Biochemist: The target is a phage protein containing an ABA sandwich domain, and we have an 89-residue minibinder to go with it.

Target sequence: MSDRELIRLAAKAAGVNGPQVQGFDGMVIGNERDGHIFWNPLKDNGDALRLAVDLRMEVYHGEDEGAAVYASYTNPSRAAIAYMIEYYDDINNMGDPYAATRRAIVRAAAQIGENNGN

Starting binder: GELLAEAGPVRVRLKRSGDGRPAPYRVIEVDAGETIDIYIPRELVRNPEDAEELVRELAPLVRSIPDLRELLRRLKEAIRRVHRRIRRR

This is the structural model for those sequences.
Amino acid sequence: MSDRELIRLAAKAAGVNGPQVQGFDGMVIGNERDGHIFWNPLKDNGDALRLAVDLRMEVYHGEDEGAAVYASYTNPSRAAIAYMIEYYDDINNMGDPYAATRRAIVRAAAQIGENNGN
Amino acid sequence: GELLAEAGPVRVRLKRSGDGRPAPYRVIEVDAGETIDIYIPRELVRNPEDAEELVRELAPLVRSIPDLRELLRRLKEAIRRVHRRIRRR
Repeated sequence: MSDRELIRLAAKAAGVNGPQVQGFDGMVIGNERDGHIFWNPLKDNGDALRLAVDLRMEVYHGEDEGAAVYASYTNPSRAAIAYMIEYYDDINNMGDPYAATRRAIVRAAAQIGENNGN
Repeated sequence: GELLAEAGPVRVRLKRSGDGRPAPYRVIEVDAGETIDIYIPRELVRNPEDAEELVRELAPLVRSIPDLRELLRRLKEAIRRVHRRIRRR
């Protein structure tokens, strides 16, 4: 699943409305008159944090520090859990624990968004 | 989806994304009064042997823990334990 698709599904889970424009994986909110807000929780710490908080996610850092981060969401009404793991040294994360944390959050949110659309 | 492993009330299956591509996740199905779906990354369950280890670790918990909130907490802990073991290989 591409980063663009992950972000689209995460936006769906968060109720973030706006188009995805060519050349930008994130969502663009607003208009020319009022200005644009760029939303990309894979790249922006604030967007990721707000996403995790708004969805009431659990974020857990592994006991063997520097290895992995886990993000989870429980949907009691659907008896479903999204539970995602990101390794710091994964090619997508480039050894950056902040990137890994953002990606775990976005992947868990994307699972929620995929399930809600179906 | 394709069944990878099963032990008592616990199964691991493959899934596809809404666009028809193989999903970046696996599903653990847990029967605890109703079916609970736990979506986990494919890295945790890369092959049938990983799936077998996972279902063997989780099944006793489902049998022994009647309170759903406690069960879910214990399942999450067990999944992390299995992941650490698989990663060391």

Which site are we looking at?

Structural biologist: The target's strand from Ala79 to Tyr87, its neighboring strands, and the helix carrying Arg107, Gln111 and Glu114. The starting binder has no reliable placement there. Every structure, gain, loss and tie we discuss is a computational estimate, not a measurement.

Biochemist: The first candidate is Y39D+I40W, in the binder's fourth strand, with no dependable contacts to go on. Is the complex more or less stable?

Structural biologist: Less stable, by prediction, so we keep the start. The placement remains uncertain, and no contacts explain the loss.

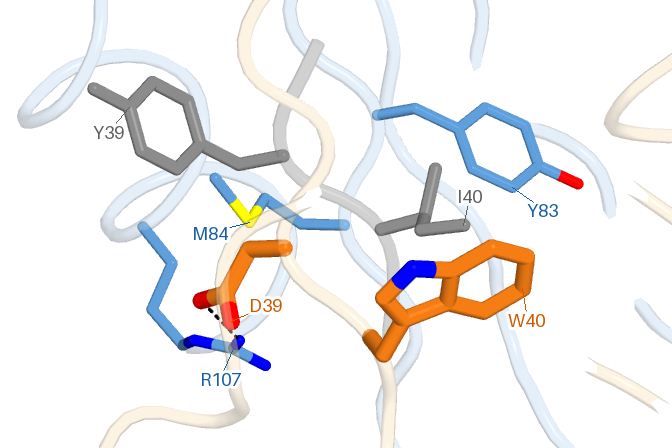
Y39D+I40W near the target's Tyr83, Met84 and Arg107, with the old binder laid onto the new pose, old side chains gray, new ones orange and target residues blue. Dashes in these pictures mark polar contacts in a single prediction; the discussion ignores those that don't recur across predictions.

Biochemist: L44F changes a loop leucine, also without a known partner. What is the net effect on binding?

Structural biologist: Essentially none is predicted. The aromatic ring leaves the binder's position unresolved, and leucine stays.

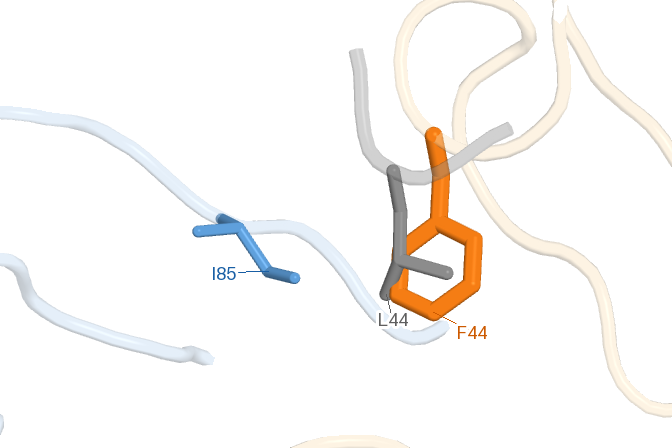
L44F beside the target's Ile85.

Biochemist: H83T replaces an equally unplaced histidine in the binder's second helix. Does it loosen the hold?

Structural biologist: No, the predicted hold becomes firmer, making this the best design so far. The binder now settles into a defined position, with its Thr83 grazing the target's Ile85 and Tyr87. Perhaps the smaller residue lets the helix approach.

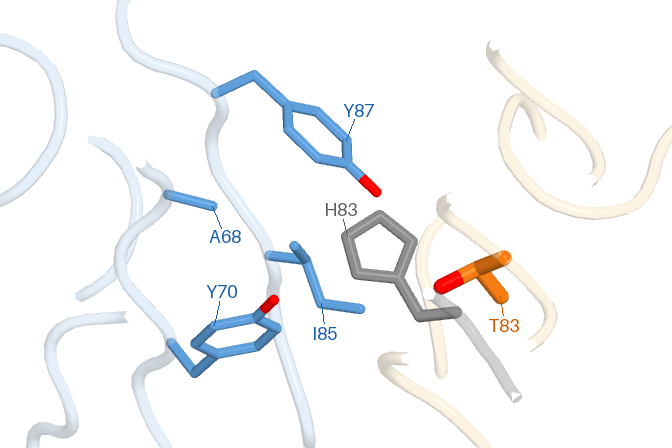
H83T with the target's Ala68, Tyr70, Ile85 and Tyr87.

Biochemist: Now G18A+R80E. The loop glycine skims the target's Glu114 and Asn118, while the helix arginine lies against its Tyr60, Tyr70 and Tyr83, hydrogen-bonding to Tyr83. Is the binder likely to be stickier?

Structural biologist: No, the prediction is less sticky, and the placement becomes unreliable. Glutamate may be a poor substitute for arginine among aromatic rings, but the alanine could contribute too.

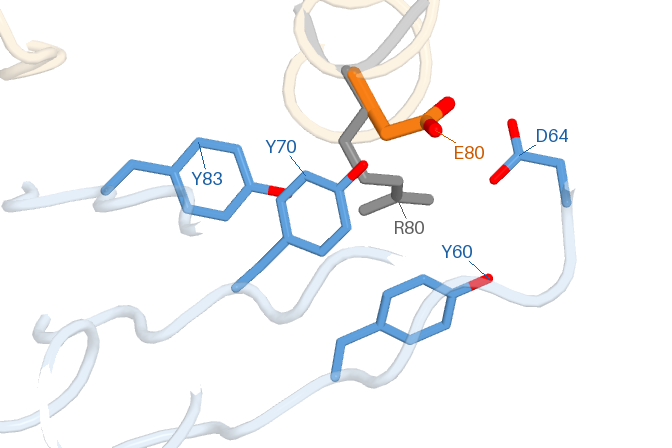
R80E laid onto the earlier design's pose, with the target's Tyr60, Asp64, Tyr70 and Tyr83.

Biochemist: D37S is in the fourth strand, where the aspartate's backbone hydrogen-bonds to the backbones of the target's Ala79 and Ile81. Which binds more tightly, this candidate or the best design so far?

Structural biologist: The candidate, by prediction, so Ser37 joins Thr83. The strand pairing persists, although the binder's Arg84 loses a hydrogen bond to the target's Glu65 backbone and its Glu43 nears the target's like-charged Glu86. Those changes don't explain a gain; a neutral side chain may simply be cheaper to shield from water.

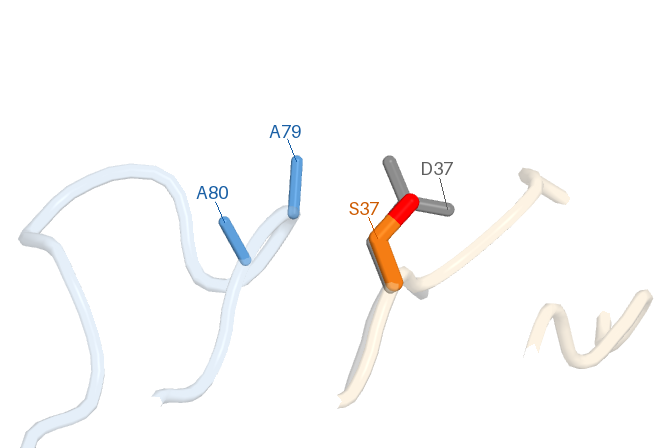
D37S alongside the target's Ala79 and Ala80.

Biochemist: I79T alters a second-helix isoleucine resting on the target's Tyr83. More stable or less?

Structural biologist: Much less stable in the model. Threonine finds no lasting partner, and the interface shifts: the binder's Pro24 and Pro41 leave the target's Met1 and Arg107, while new contacts form elsewhere. Hydrophobic cover on that tyrosine probably helps seat the binder.

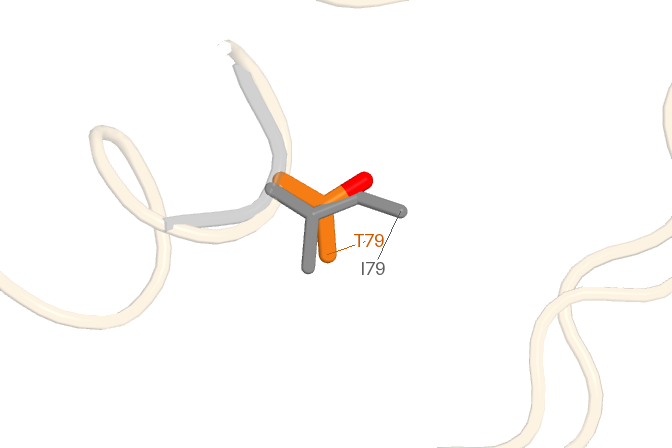
I79T, with the old binder laid onto the new pose and no target residue close enough to draw.

Biochemist: Consider Y39M+R87H. The strand tyrosine pairs by backbone with the target's Ile81 and Tyr83 and leans on its Gln111. The helix arginine contacts the target's Tyr87 and forms a salt bridge with its Asp89. What is the net effect?

Structural biologist: A large predicted loss, with no trustworthy placement. Removing the ring could matter, as could substituting a shorter, mostly neutral histidine for arginine. We can't separate them.

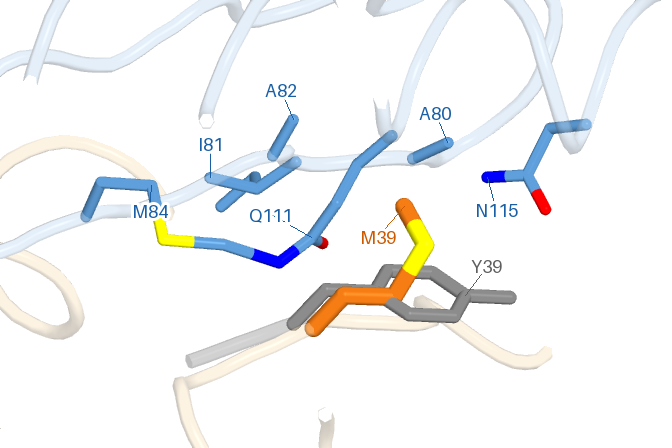
Y39M among the target's Ala80, Ile81, Ala82, Met84, Gln111 and Asn115.

Biochemist: S17G+S37D changes a loop serine that hydrogen-bonds to the target's Glu114, and restores aspartate opposite its Ala79 and Ile81. Is the hold reduced?

Structural biologist: Yes, sharply, in the prediction. The strand stays paired, but the binder's Gly17 has no persistent contact and its Arg84 loses a salt bridge to the target's Asp64. Aspartate already fared worse than serine at 37, and losing the loop's hydroxyl may add to that.

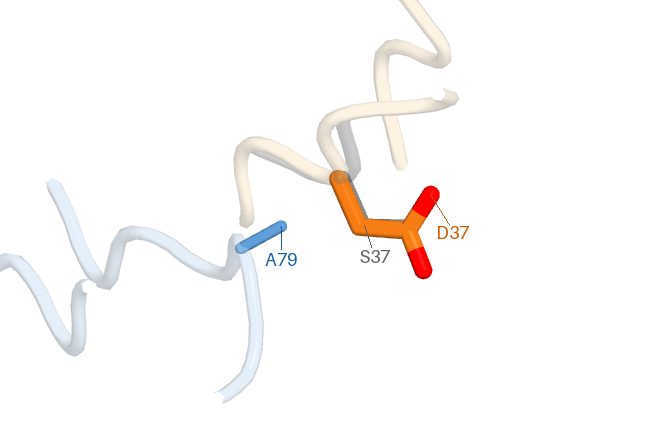
S37D next to the target's Ala79.

Biochemist: I38Y+L72Q changes a strand residue and a helix residue that both press against the target's Ile81. Likely stickier?

Structural biologist: No, predicted binding is about unchanged, so neither is adopted. The tyrosine still meets the target's Ile81, while the glutamine only brushes that residue and the target's Arg78. The binder's Arg84 again loses its bridge to the target's Asp64. Opposing effects could be cancelling.

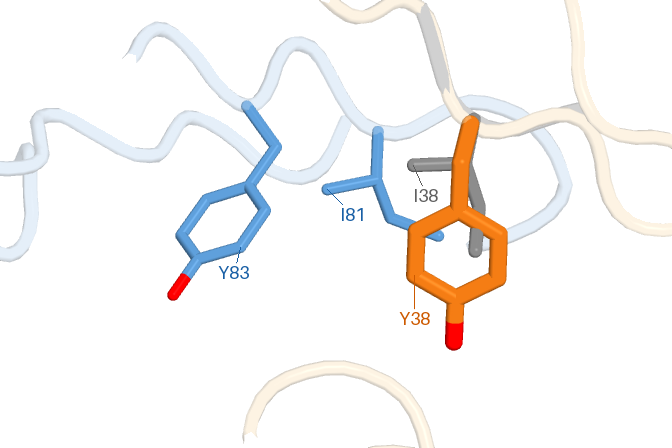
I38Y with the target's Ile81 and Tyr83.

Biochemist: In I40M+L72F, the strand isoleucine sits against the target's Tyr83, and the helix leucine against its Ile81. Does this or the best design so far bind more tightly?

Structural biologist: The best design so far, by a wide predicted margin. The candidate has no dependable placement. Both replacements are hydrophobic, so shape may be the problem at either position.

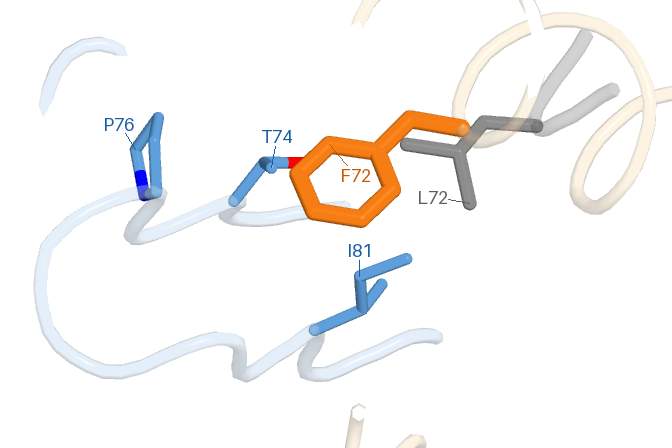
L72F near the target's Thr74, Pro76 and Ile81.

Biochemist: Take I38Y alone, replacing that isoleucine on the target's Ile81. Is the complex more or less stable?

Structural biologist: Far less stable, as computed, and its arrangement becomes uncertain. Since the tyrosine was tolerated alongside L72Q, its effect seems to depend on its neighbor. Flexible glutamine may leave room for the ring where leucine doesn't.

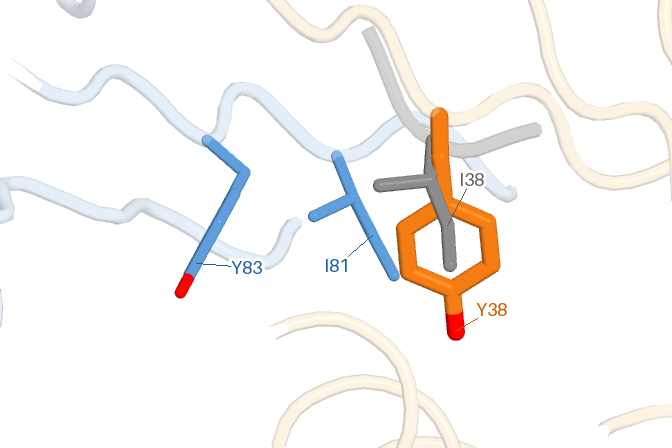
I38Y beside the target's Ile81 and Tyr83.

Biochemist: And I38D, at the same contact with the target's Ile81? What is the net effect?

Structural biologist: A large loss is predicted, again without a settled position. Aspartate would put a charge against a hydrophobic surface, and it forms strands poorly.

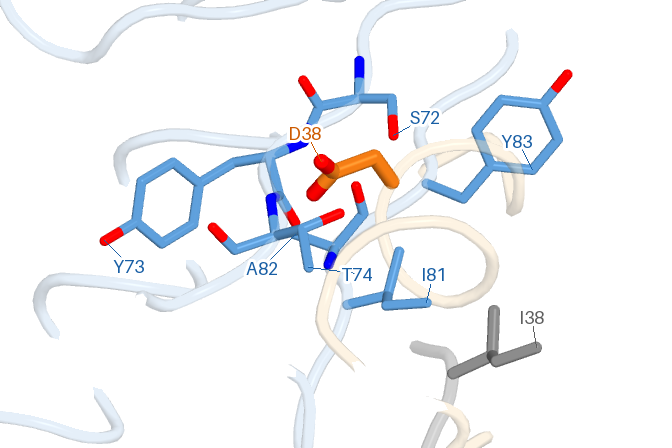
I38D laid onto the earlier design's pose, with the target's Ser72, Tyr73, Thr74, Ile81, Ala82 and Tyr83.

Biochemist: Y39V replaces the tyrosine that pairs with the target's Ile81 and Tyr83 and touches its Gln111. Does the hold weaken?

Structural biologist: Yes, the modelled hold is much weaker. Valine keeps those contacts, but the binder's Ser17 and Pro24 lose the target's Glu114 and Met1. The large ring may help position that loop, which backbone pairing alone can't do.

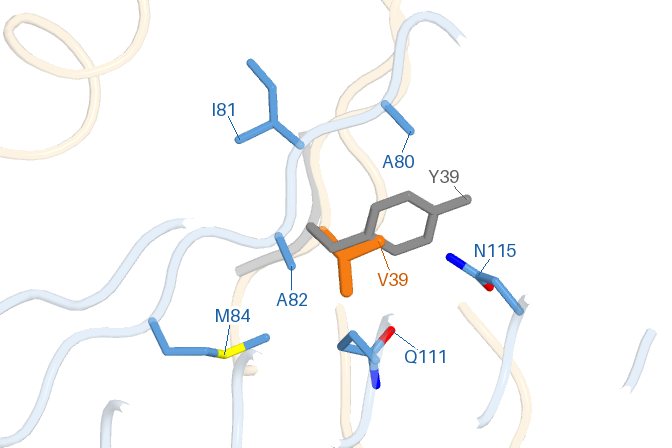
Y39V surrounded by the target's Ala80, Ile81, Ala82, Met84, Gln111 and Asn115.

Biochemist: P24K+E43D changes two loop residues. The proline rests on the target's Met1; the glutamate forms a salt bridge with its Arg107 but lies near its Glu86. Stickier?

Structural biologist: No, far less sticky by prediction, with the placement in doubt. Lysine gives up proline's rigidity, and aspartate may be too short for the bridge. Either could be responsible.

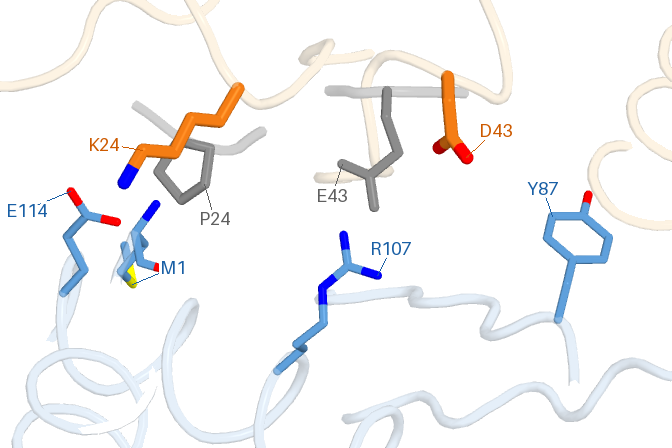
P24K+E43D with the target's Met1, Tyr87, Arg107 and Glu114.

Biochemist: N47G removes a loop side chain with no regular target contact. Which binds more tightly, this or the best design so far?

Structural biologist: Neither; the predictions look equivalent, and asparagine stays. Glycine makes no lasting contact either, as fits a position outside the interface.

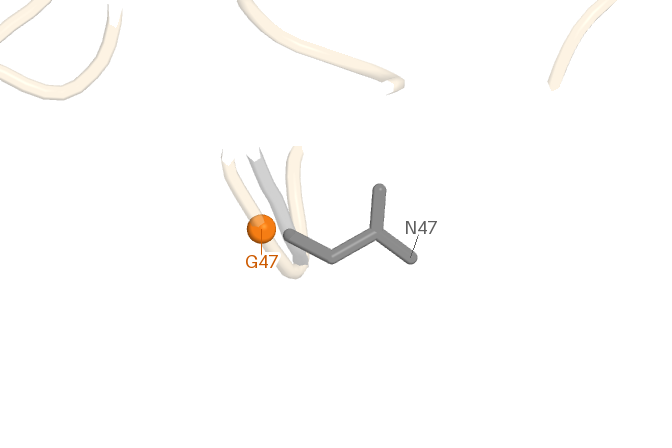
N47G, with no target residue near enough to draw.

Biochemist: G18H+P41V alters the glycine skimming the target's Glu114 and Asn118, and the fourth-strand proline nestled against its Met84 and Arg107. More or less stable?

Structural biologist: Much less stable in the prediction, with no clear placement. Histidine might crowd the loop, or valine might reshape the strand's end. Both candidates replacing Gly18 lose ground, but neither isolates it.

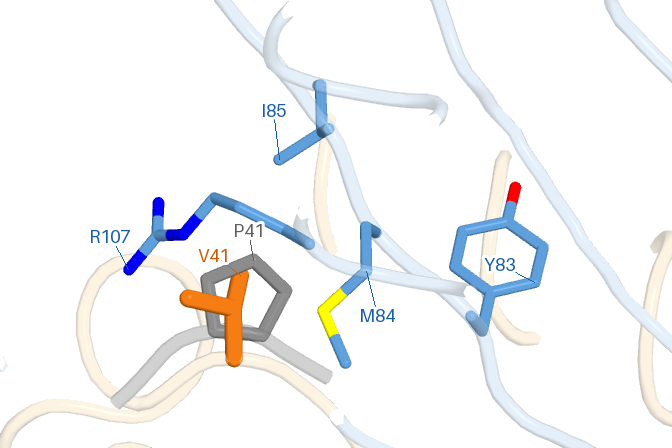
P41V near the target's Tyr83, Met84, Ile85 and Arg107.

Biochemist: I36L+Y39V changes a strand isoleucine touching the target's Ile81, along with the tyrosine at its Ile81, Tyr83 and Gln111. The net effect?

Structural biologist: A predicted loss, though smaller than with Y39V alone. Leucine just grazes the target's Ala79, and valine keeps the pairing and the contact with its Gln111. The binder's Ser17 again loses the target's Glu114. The contacts don't show why leucine softens the loss.

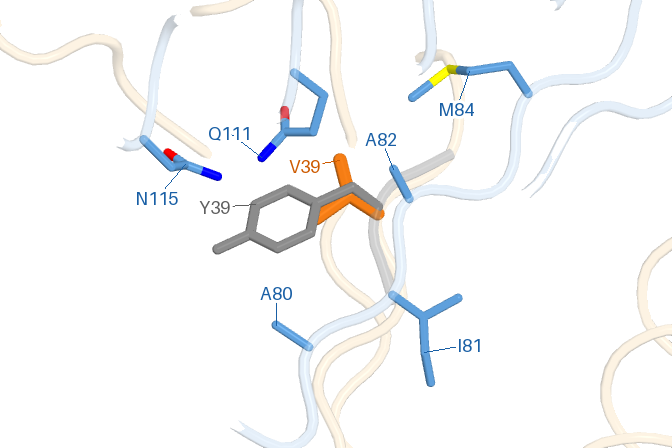
Y39V with the target's Ala80, Ile81, Ala82, Met84, Gln111 and Asn115.

Biochemist: S17L+Y25W replaces the serine hydrogen-bonded to the target's Glu114 and a third-strand tyrosine lying on its Gln111. Does that reduce the hold?

Structural biologist: No, the predicted hold becomes much firmer, and both mutations are kept. The binder's Trp25 spreads over the target's Met84, Ala110, Gln111 and Glu114, and its Leu17 meets the target's Met1 and Glu114. The binder's Gly18 backbone now hydrogen-bonds to that glutamate, although its Leu44 leaves the target's Tyr87. Broader nonpolar burial probably explains the gain, but neither mutation can take sole credit.

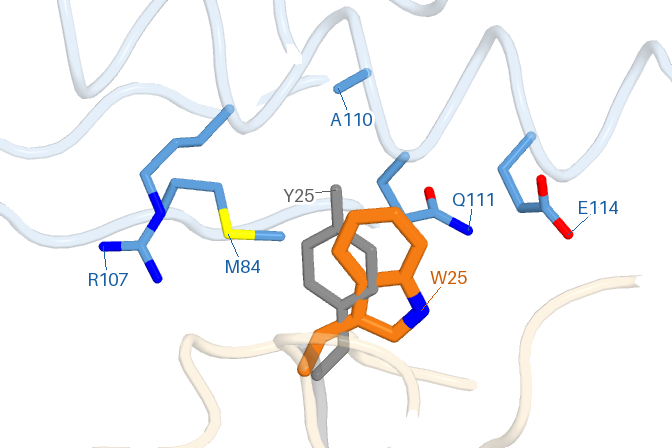
Y25W against the target's Met84, Arg107, Ala110, Gln111 and Glu114.

Biochemist: Which design comes out best overall?

Structural biologist: The one carrying S17L+Y25W+D37S+H83T. It has a confidently modelled interface and is predicted to bind far better than the start.

Final binder: GELLAEAGPVRVRLKRLGDGRPAPWRVIEVDAGETISIYIPRELVRNPEDAEELVRELAPLVRSIPDLRELLRRLKEAIRRVTRRIRRR

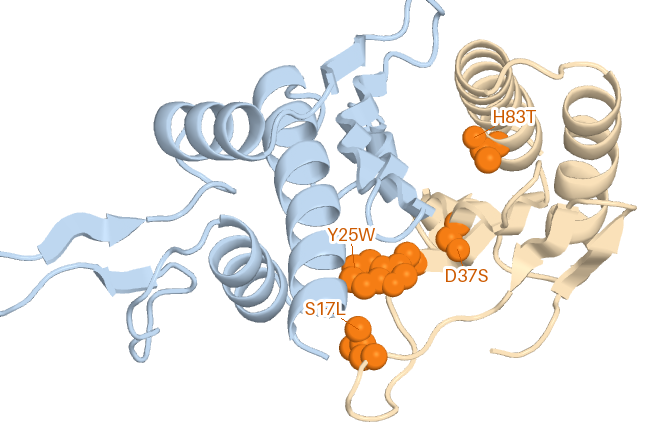
The whole final complex, with the target pale blue, the binder pale orange and side chains that differ from the start as orange spheres.

Biochemist: So what does this target want from a binder?

Structural biologist: The predictions favor a strand whose backbone at binder positions 37 and 39 pairs with the target's Ala79, Ile81 and Tyr83, with serine over aspartate at 37 and tyrosine over valine at 39. They favor aliphatic cover for the target's Ile81, from the binder's Ile38 and Leu72, and for its Tyr83, from the binder's Ile40 and Ile79. On the side of the target's helix, the binder's Trp25 and Leu17 together add nonpolar surface, with its Gly18, Pro24 and Pro41 retained. Threonine is preferred to histidine at binder position 83.

The best model also sets the binder's Arg80 among the target's tyrosines, and pairs the binder's Arg21, Glu43, Lys76 and Arg87 with the target's Glu5, Arg107, Glu58 and Asp89, respectively, though none of these is tested alone. The predictions disfavor aspartate at binder position 38, threonine at 79, and a bulky ring at 38 while Leu72 remains.